Engineer: One glutamate on the target touches both chains of the starting antibody. It belongs to a STAS domain-containing protein from Spartinivicinus.

The target sequence is: MEAAGSHSGEVDVMTIMTTVTNDEVIIHLGKTFKSCDVAAFVEAYCKHSSSKRLIINLEKTEYISSSALGLFINLKNHLSGGPLRFINGSDFIKKLFSPTGLDERYFIEYAASA

The starting Fv is: VH: QVQLVQSGAEVKKPGSSVKVSCKASGYTFGKYALHWVRQAPGQGLEWIGYIVAAYGVIEYNQNFKDKATITADESTNTAYMELSSLRSEDTAFYFCARNGSGLRYWGQGTTVTVSS VL: DIQLTQSPSSLSASVGDRVTMSCKSSQSLQNSAKGLNALAWYQQKPGKAPKLLIYWANKLNSGVPSRFSGSGSGTDFTLTISSLQPEDIATYYCHQNRQGSTFGGGTKLEIK

Predicted starting complex, target first:
């Protein structure tokens, strides 16, 4: 079971944790984001409407599969709530995103210290 | 060493099509965005589109979506751009370029000339 | 779409001069609160492919002479050549890849 580090409002390993406000949805990814997690991600995204700003928290993320990267590259074509944002990505994320151009396309705030 | 080597010059008649190739070496081909850019004689640079072959992603400049078809063959590390229904305005240098914090590596260019 | 406007369209200067040219974006290119901006500068000589000079607005690409520098943030960016050399005759383009992929119209640099 992997939770986003908070006990209240969080659930077991097969659930993607979200923080929802009036204007934003923050989706907290776990240590890995693989093809088996894509359905849960899409459900969370669609449930909260494309009219909200989507923020993806990568604080814990150390692995993203090829299918998940393809999803992120394609998401820009369906966002009506403003540009996609990624926060708290490590140096691993930086090295993954640069080849694809994702780090030029989306708003990226990498983790401090790095 | 990263290299992008493009196919040779083409002379075409209006209404025909052309397929330009860009063979890559020195890096993991499909994981990088590979762009196509054109430059008409005496003009600036115009983006056509890109492909990220390993992830099945292709994006086009809207002005080219009915003109250009971008594909790739990962087994040969080669990207292709096909231009259809050629017109004299399509006469240009065509470049491929690999992304990675800017367009870092460029092919040598392929001249496509469209004339009656 | 993000429009990039370069000025001047052409520029003439003497060897040894400090040269500046401008690129203005219709929308912010800031990608990070820490001042990262997704703008690149390219040098192109006649008959040749463009060469990357500057990436992330102010980072010098490997092998590019230190007389080249980039500055600016948000919507306003500048390329500077601190002491112009004869081999710097070229057209210079700015480029963004945030929304589509667009180049500015270019600044053609000539030596007097």
């Amino acid at each position: 079971m992997e939770a986003a580090g908070s006990h209240s409002g969080e659930v077991d390993v097969m659930t993607i944790m979200t923080t929802v406000t009036n204007d934003e949805v923050i989706i907290h990814l776990g240590k890995t984001f693989k093809s088996c997690d894509v359905a849960a991600f899409v459900e969370a995204y669609c449930k909260h409407s494309s009219s909200k700003r989507l923020i993806i928290n990568l604080e814990k993320t150390e692995y993203i599969s090829s299918s998940a990267l393809g999803l992120f590259i394609n998401l820009k074509n369906h966002l009506s709530g403003g540009p996609l944002r990624f926060i708290n990505g490590s140096d691993f994320i930086k090295k993954l995103f640069s080849p694809t151009g994702l780090d030029e396309r989306y708003f990226i705030e990498y983790a401090a210290s790095a | 060493q990263v290299q992008l080597v493009q196919s040779g010059a083409e002379v075409k008649k209006p209404g025909s099509s052309v397929k330009v190739s860009c063979k890559a070496s020195g890096y993991t081909f499909g994981k990088y965005a590979l762009h196509w850019v054109r430059q008409a004689p005496g003009q600036g640079l115009e983006w056509i589109g890109y492909i990220v072959a390993a992830y099945g992603v292709i994006e086009y400049n809207q002005n080219f979506k009915d003109k250009a078809t971008i594909t790739a063959d990962e087994s040969t590390n080669t990207a292709y751009m096909e231009l259809s229904s050629l017109r004299s305005e399509d006469t240009a240098f065509y470049f491929c370029a690999r992304n990675g914090s800017g367009l870092r590596y460029w092919g040598q260019g392929t001249t496509v000339t469209v004339s009656s | 779409d993000i429009q990039l406007t370069q000025s001047p369209s052409s520029l003439s200067a003497s060897v040894g001069d400090r040269v500046t040219m401008s690129c203005k974006s219709s929308q912010s290119l800031q990608n990070s609160a820490k001042g990262l901006n997704a703008l690149a500068w390219y040098q192109q000589k006649p008959g040749k492919a463009p060469k990357l000079l500057i990436y992330w607005a102010n980072k010098l690409n490997s092998g590019v002479p230190s007389r080249f520098s980039g500055s600016g943030s948000g919507t306003d960016f500048t390329l500077t050549i601190s002491s112009l050399q004869p081999e710097d005759i070229a057209t210079y383009y700015c480029h963004q890849n945030r929304q589509g992929s667009t180049f500015g119209g270019g600044t053609k640099l000539e030596i007097k």

Analyst: Numbering each chain sequentially, that is target E104, near the target's P99, R105 and a helical patch around L69. Structures and outcomes here are computed, with each verdict coming from a modelled interface rather than an experiment.

Engineer: The first round makes heavy Y32A, Y55D and V57I with light R98F. The old residues contact target P99, the L69 patch, I73 and R105, respectively.

Analyst: That is a large predicted loss, with no reliable pose. Burying aspartate against a hydrophobic patch could be costly, but no change is isolated.

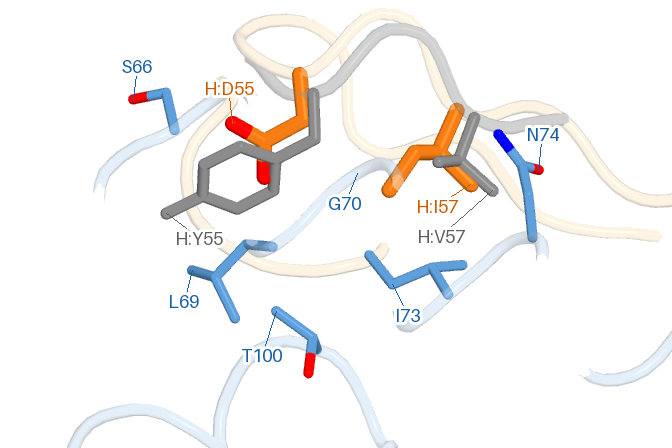
Heavy Y55D and V57I overlaid on the earlier pose near target L69 and I73, with old side chains gray, new ones orange and target residues blue. Each close-up shows one of several predicted models, with close polar atoms joined by dashes; the discussion ignores those that don't recur across predictions.

Engineer: Next come heavy G100L and light N31D, A38L and R98K. Heavy G100 grazes target S98. Light N31 hydrogen-bonds to target backbone, A38 meets E104, and R98 meets R105.

Analyst: Predicted binding is much weaker, and the pose is uncertain. Aspartate cannot donate asparagine's side-chain hydrogen bonds, which may contribute.

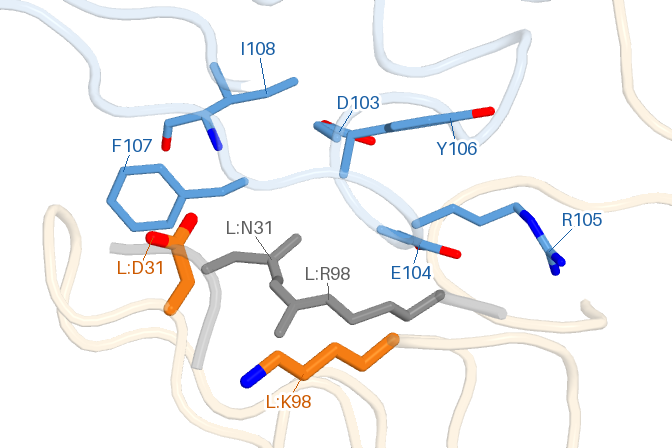
Light N31D and R98K beside target D103 through I108.

Engineer: What about heavy Y32W and N99H with light S32W? The tyrosine rests on target P99, the asparagine skims S98 through E104, and the serine brushes F107.

Analyst: The score is essentially unchanged, so the starting design stays. Heavy W32 keeps P99, heavy H99 bonds to S98's backbone, and light W32 meets F107. Light N31 loses its bond to target I108, perhaps offsetting the additions.

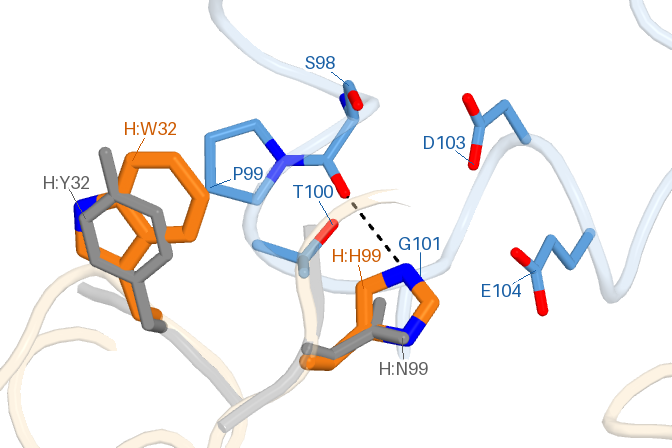
Heavy N99H and Y32W near target S98, P99 and E104.

Engineer: Now heavy Y32V, at target P99, joins light N31H, K34Q and N97Y. Light N31 holds target backbone, K34 grazes E109, and N97 hydrogen-bonds to E104.

Analyst: It underperforms badly in silico, without a trustworthy pose. Rings may fit poorly where the two asparagines make hydrogen bonds.

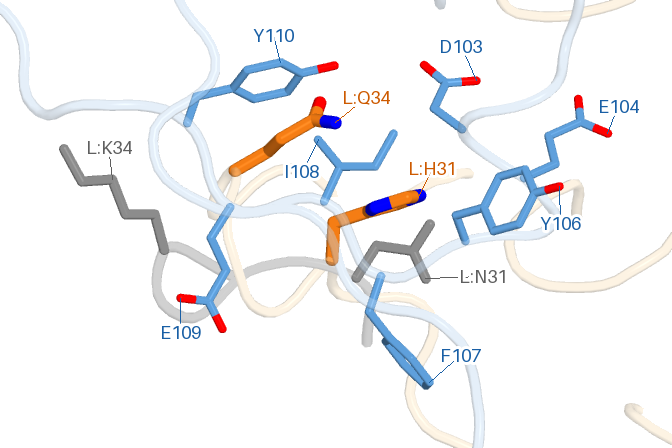
Light N31H and K34Q along target D103, Y106 and E109.

Engineer: And heavy N99D and G102D with light S32A and A33S? Heavy N99 and light S32 touch lightly, while heavy G102 and light A33 make backbone bonds to target E104 and E109.

Analyst: It is predicted to bind far worse. No pose is dependable, but two new carboxylates near E104 suggest repulsion.

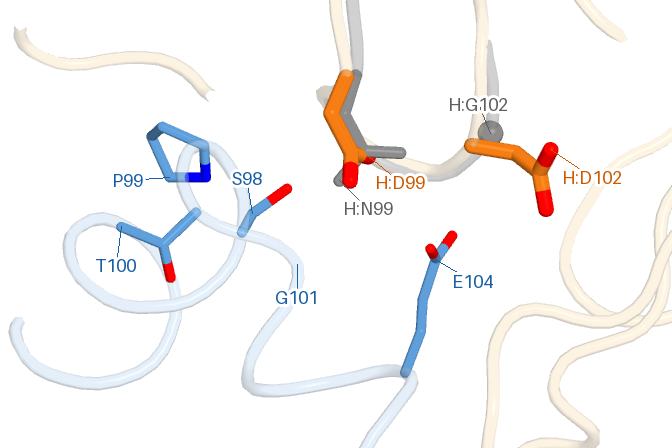
Heavy N99D and G102D overlaid on the earlier pose near target S98 and E104.

Engineer: Heavy N99H and light S32W return, now with heavy V52I. The valine only grazes target T100.

Analyst: This is a predicted gain, and all three enter the current lead. Heavy I52 packs against target T100, and heavy H99 bonds to S98's backbone while touching G101 and E104. Light W32 spreads across target R85, I87, F107 and E109. Isoleucine's extra carbon may help, though the earlier, level combination also contained heavy Y32W.

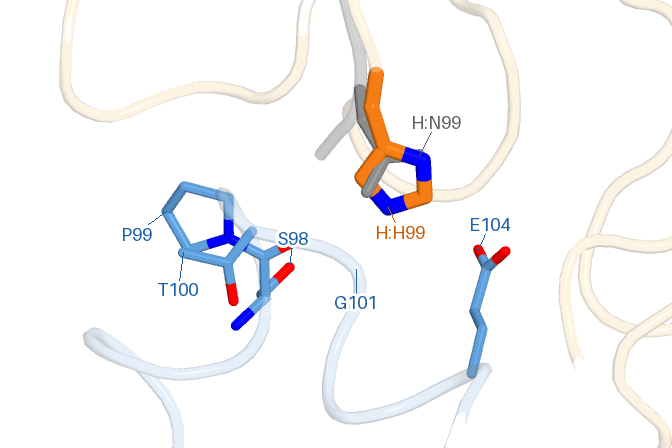
Heavy N99H beside target S98, G101 and E104.

Engineer: From there, what do heavy Y32T, E59D and H99F do? They replace contact with target P99, a salt bridge to R105 and the S98 bond.

Analyst: They bring a large predicted loss. Threonine still touches P99, but aspartate loses the bridge, probably for lack of reach. Phenylalanine packs nearby yet cannot make histidine's hydrogen bond.

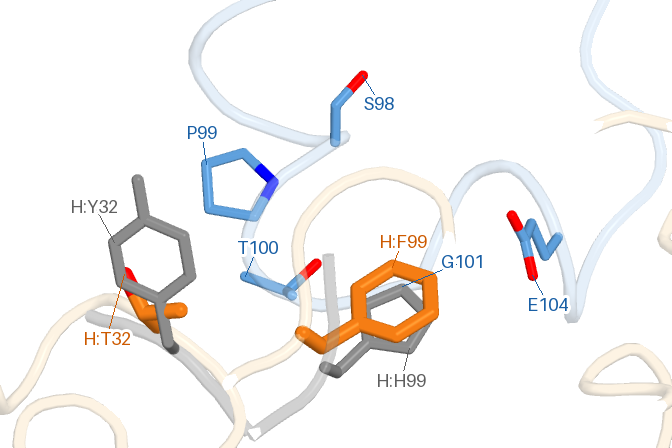
Heavy H99F and Y32T near target S98 through G101.

Engineer: Then heavy Y55S and H99N, with light Q30H and R98Y? Heavy Y55 covers target L69, and H99 holds S98. Light Q30 brushes F107, while R98 contacts E104, R105 and F107.

Analyst: It is far inferior by the score, with no convincing pose. Serine would leave the hydrophobic patch largely uncovered, one possible cause.

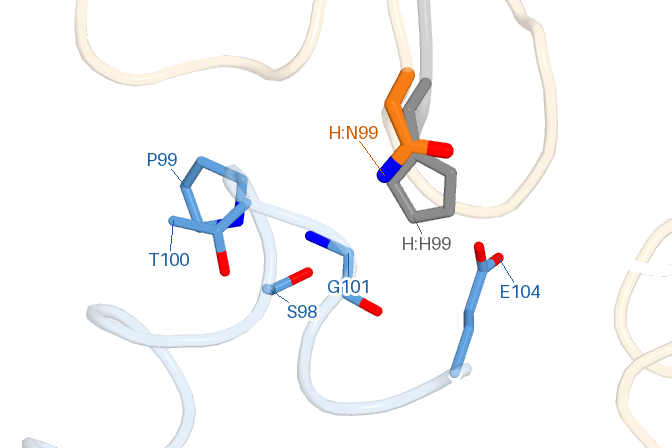
Heavy H99N beside target S98, P99 and E104.

Engineer: Consider heavy Y50D, E59G and S101T with light G100P. Heavy Y50 and S101 now touch only faintly, while heavy E59 and light G100 bond to target R105.

Analyst: Predicted binding is weaker. Heavy D50 takes over the salt bridge, but heavy G59 and light P100 lose contact, and heavy T101 stays marginal. The relocated charge apparently does not compensate.

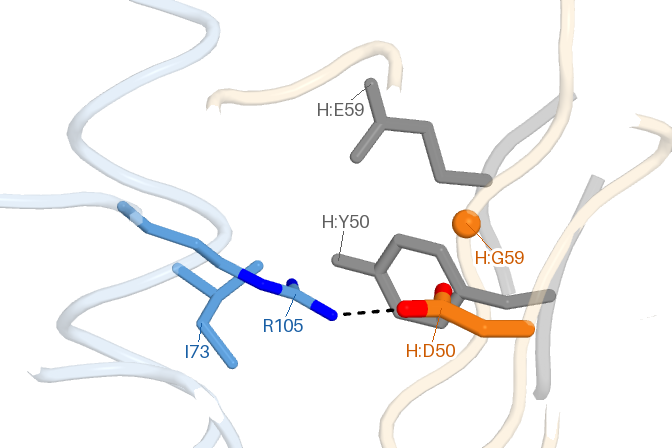
Heavy Y50D and E59G near target I73 and R105.

Engineer: How about heavy Y55W, S101Y and G102A with light K34R? Heavy Y55 covers target S66, L69 and T100, S101 grazes E104, and G102 bonds to it. Light K34 has no stable contact.

Analyst: It underperforms in silico. Tryptophan reaches further, to target L96 and L102, while heavy Y101 and light R34 add nothing. Heavy A102 and H99 lose their bonds to E104 and S98, which may outweigh the extra packing.

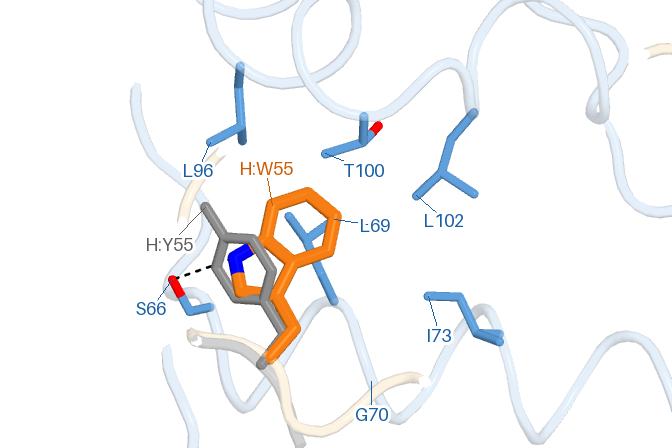
Heavy Y55W among target S66, L69, L96 and L102.

Engineer: Light K34R recurs with heavy A33P, I52T and Y55F. Heavy A33 bonds backbone to backbone with target P99, and all three heavy residues touch T100.

Analyst: It is predicted to bind much worse, and its placement is unresolved. Proline lacks a backbone NH, so it could break the P99 bond.

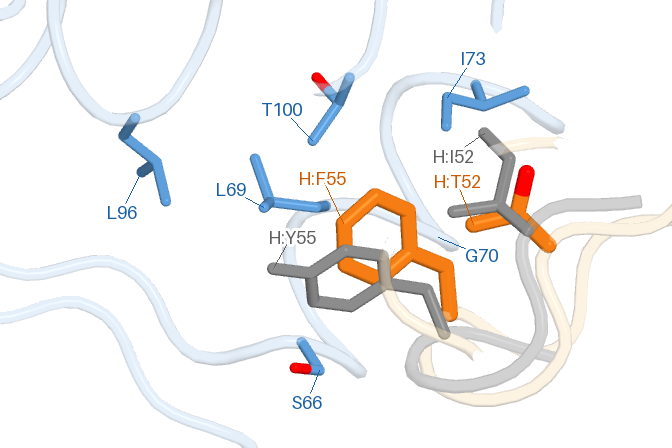
Heavy Y55F and I52T near target L69 and T100.

Engineer: What of heavy Y32W, Y50Q, Y55F and S101P? Y32 rests on target P99 and Y55 on the L69 patch, while the other two are peripheral.

Analyst: This is superior by the score, so all four join the current lead. Heavy W32 keeps P99, F55 trades target T100 for L96, and Q50 and P101 remain peripheral. Heavy V57 and H99 add packing on target G70 and P99. The fit may be snugger, but no single change earns the credit.

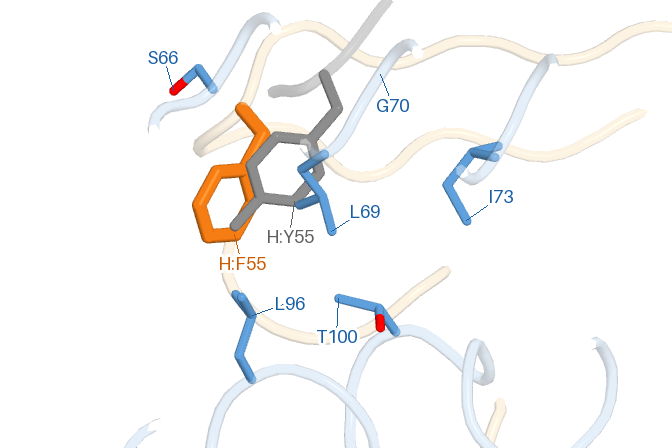
Heavy Y55F beside target S66, L69 and L96.

Engineer: Now take heavy K31R and G102Q with light W32L and L36I. Heavy K31 grazes target P99, and G102 bonds to E104. Light W32 covers R53, R85 and F107, while L36 skims D103 and E104.

Analyst: The result is a predicted loss. Heavy R31 bonds to target K95's backbone, Q102 keeps the E104 bond, and light I36 stays marginal. Light L32 retains only F107, so losing the broad ring may matter.

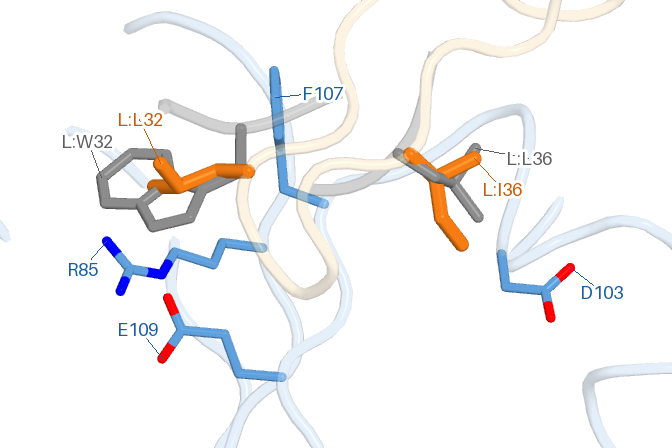
Light W32L and L36I near target R85, D103 and F107, with the old binder overlaid on the new pose.

Engineer: And heavy F55Y with light G35N, R98Y and G100Q? Heavy F55 occupies the L69 patch. Light R98 contacts target P83 and R105, while the glycines brush F107 and R105.

Analyst: It outperforms the current lead in silico and replaces it. Heavy Y55 regains target T100 and adds a backbone bond to S66. Light N35 meets F107, Y98 rests on K76, and Q100's backbone bonds to N77. Wider coverage of that helix plausibly helps.

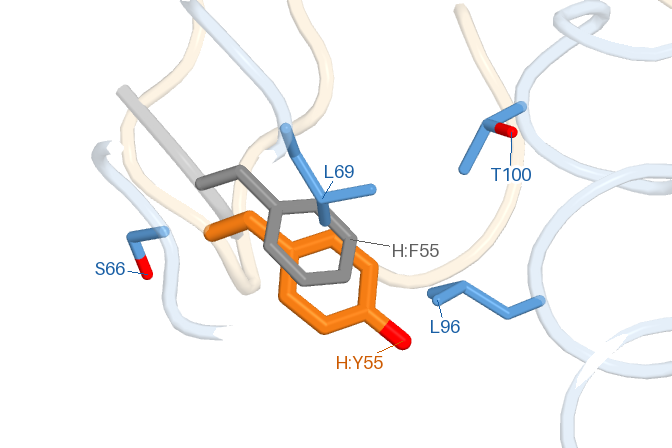
Heavy F55Y beside target S66, L69, L96 and T100.

Engineer: Which design is best overall?

Analyst: That one, with a confident modelled interface and predicted binding far stronger than at the start.

Its sequence is: VH: QVQLVQSGAEVKKPGSSVKVSCKASGYTFGKWALHWVRQAPGQGLEWIGQIIAAYGVIEYNQNFKDKATITADESTNTAYMELSSLRSEDTAFYFCARHGPGLRYWGQGTTVTVSS VL: DIQLTQSPSSLSASVGDRVTMSCKSSQSLQNWAKNLNALAWYQQKPGKAPKLLIYWANKLNSGVPSRFSGSGSGTDFTLTISSLQPEDIATYYCHQNYQQSTFGGGTKLEIK

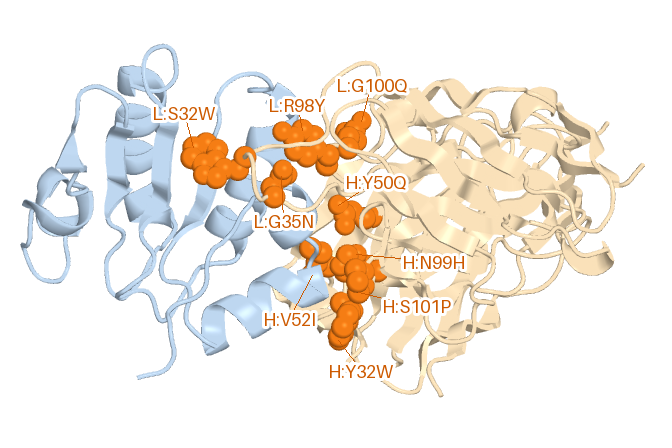
The final complex, with target pale blue, binder pale orange and side chains differing from the start as orange spheres.

Engineer: So what does this target want?

Analyst: The predictions favor aromatics at heavy 55 for target L69 and L96, heavy 32 for P99, and light 32 for R85 and F107. Around target S98 to T100, they favor heavy A33's backbone bond, isoleucine at heavy 52 and histidine at heavy 99. Heavy E59 reaches R105, heavy G102 and light W56 and N97 hold E104, and light 98 to 100 cover K76 and N77.

They disfavor shrinking those aromatics, adding acids near E104, and putting proline at heavy 33. Because the changes always come in groups, each preference remains an inference.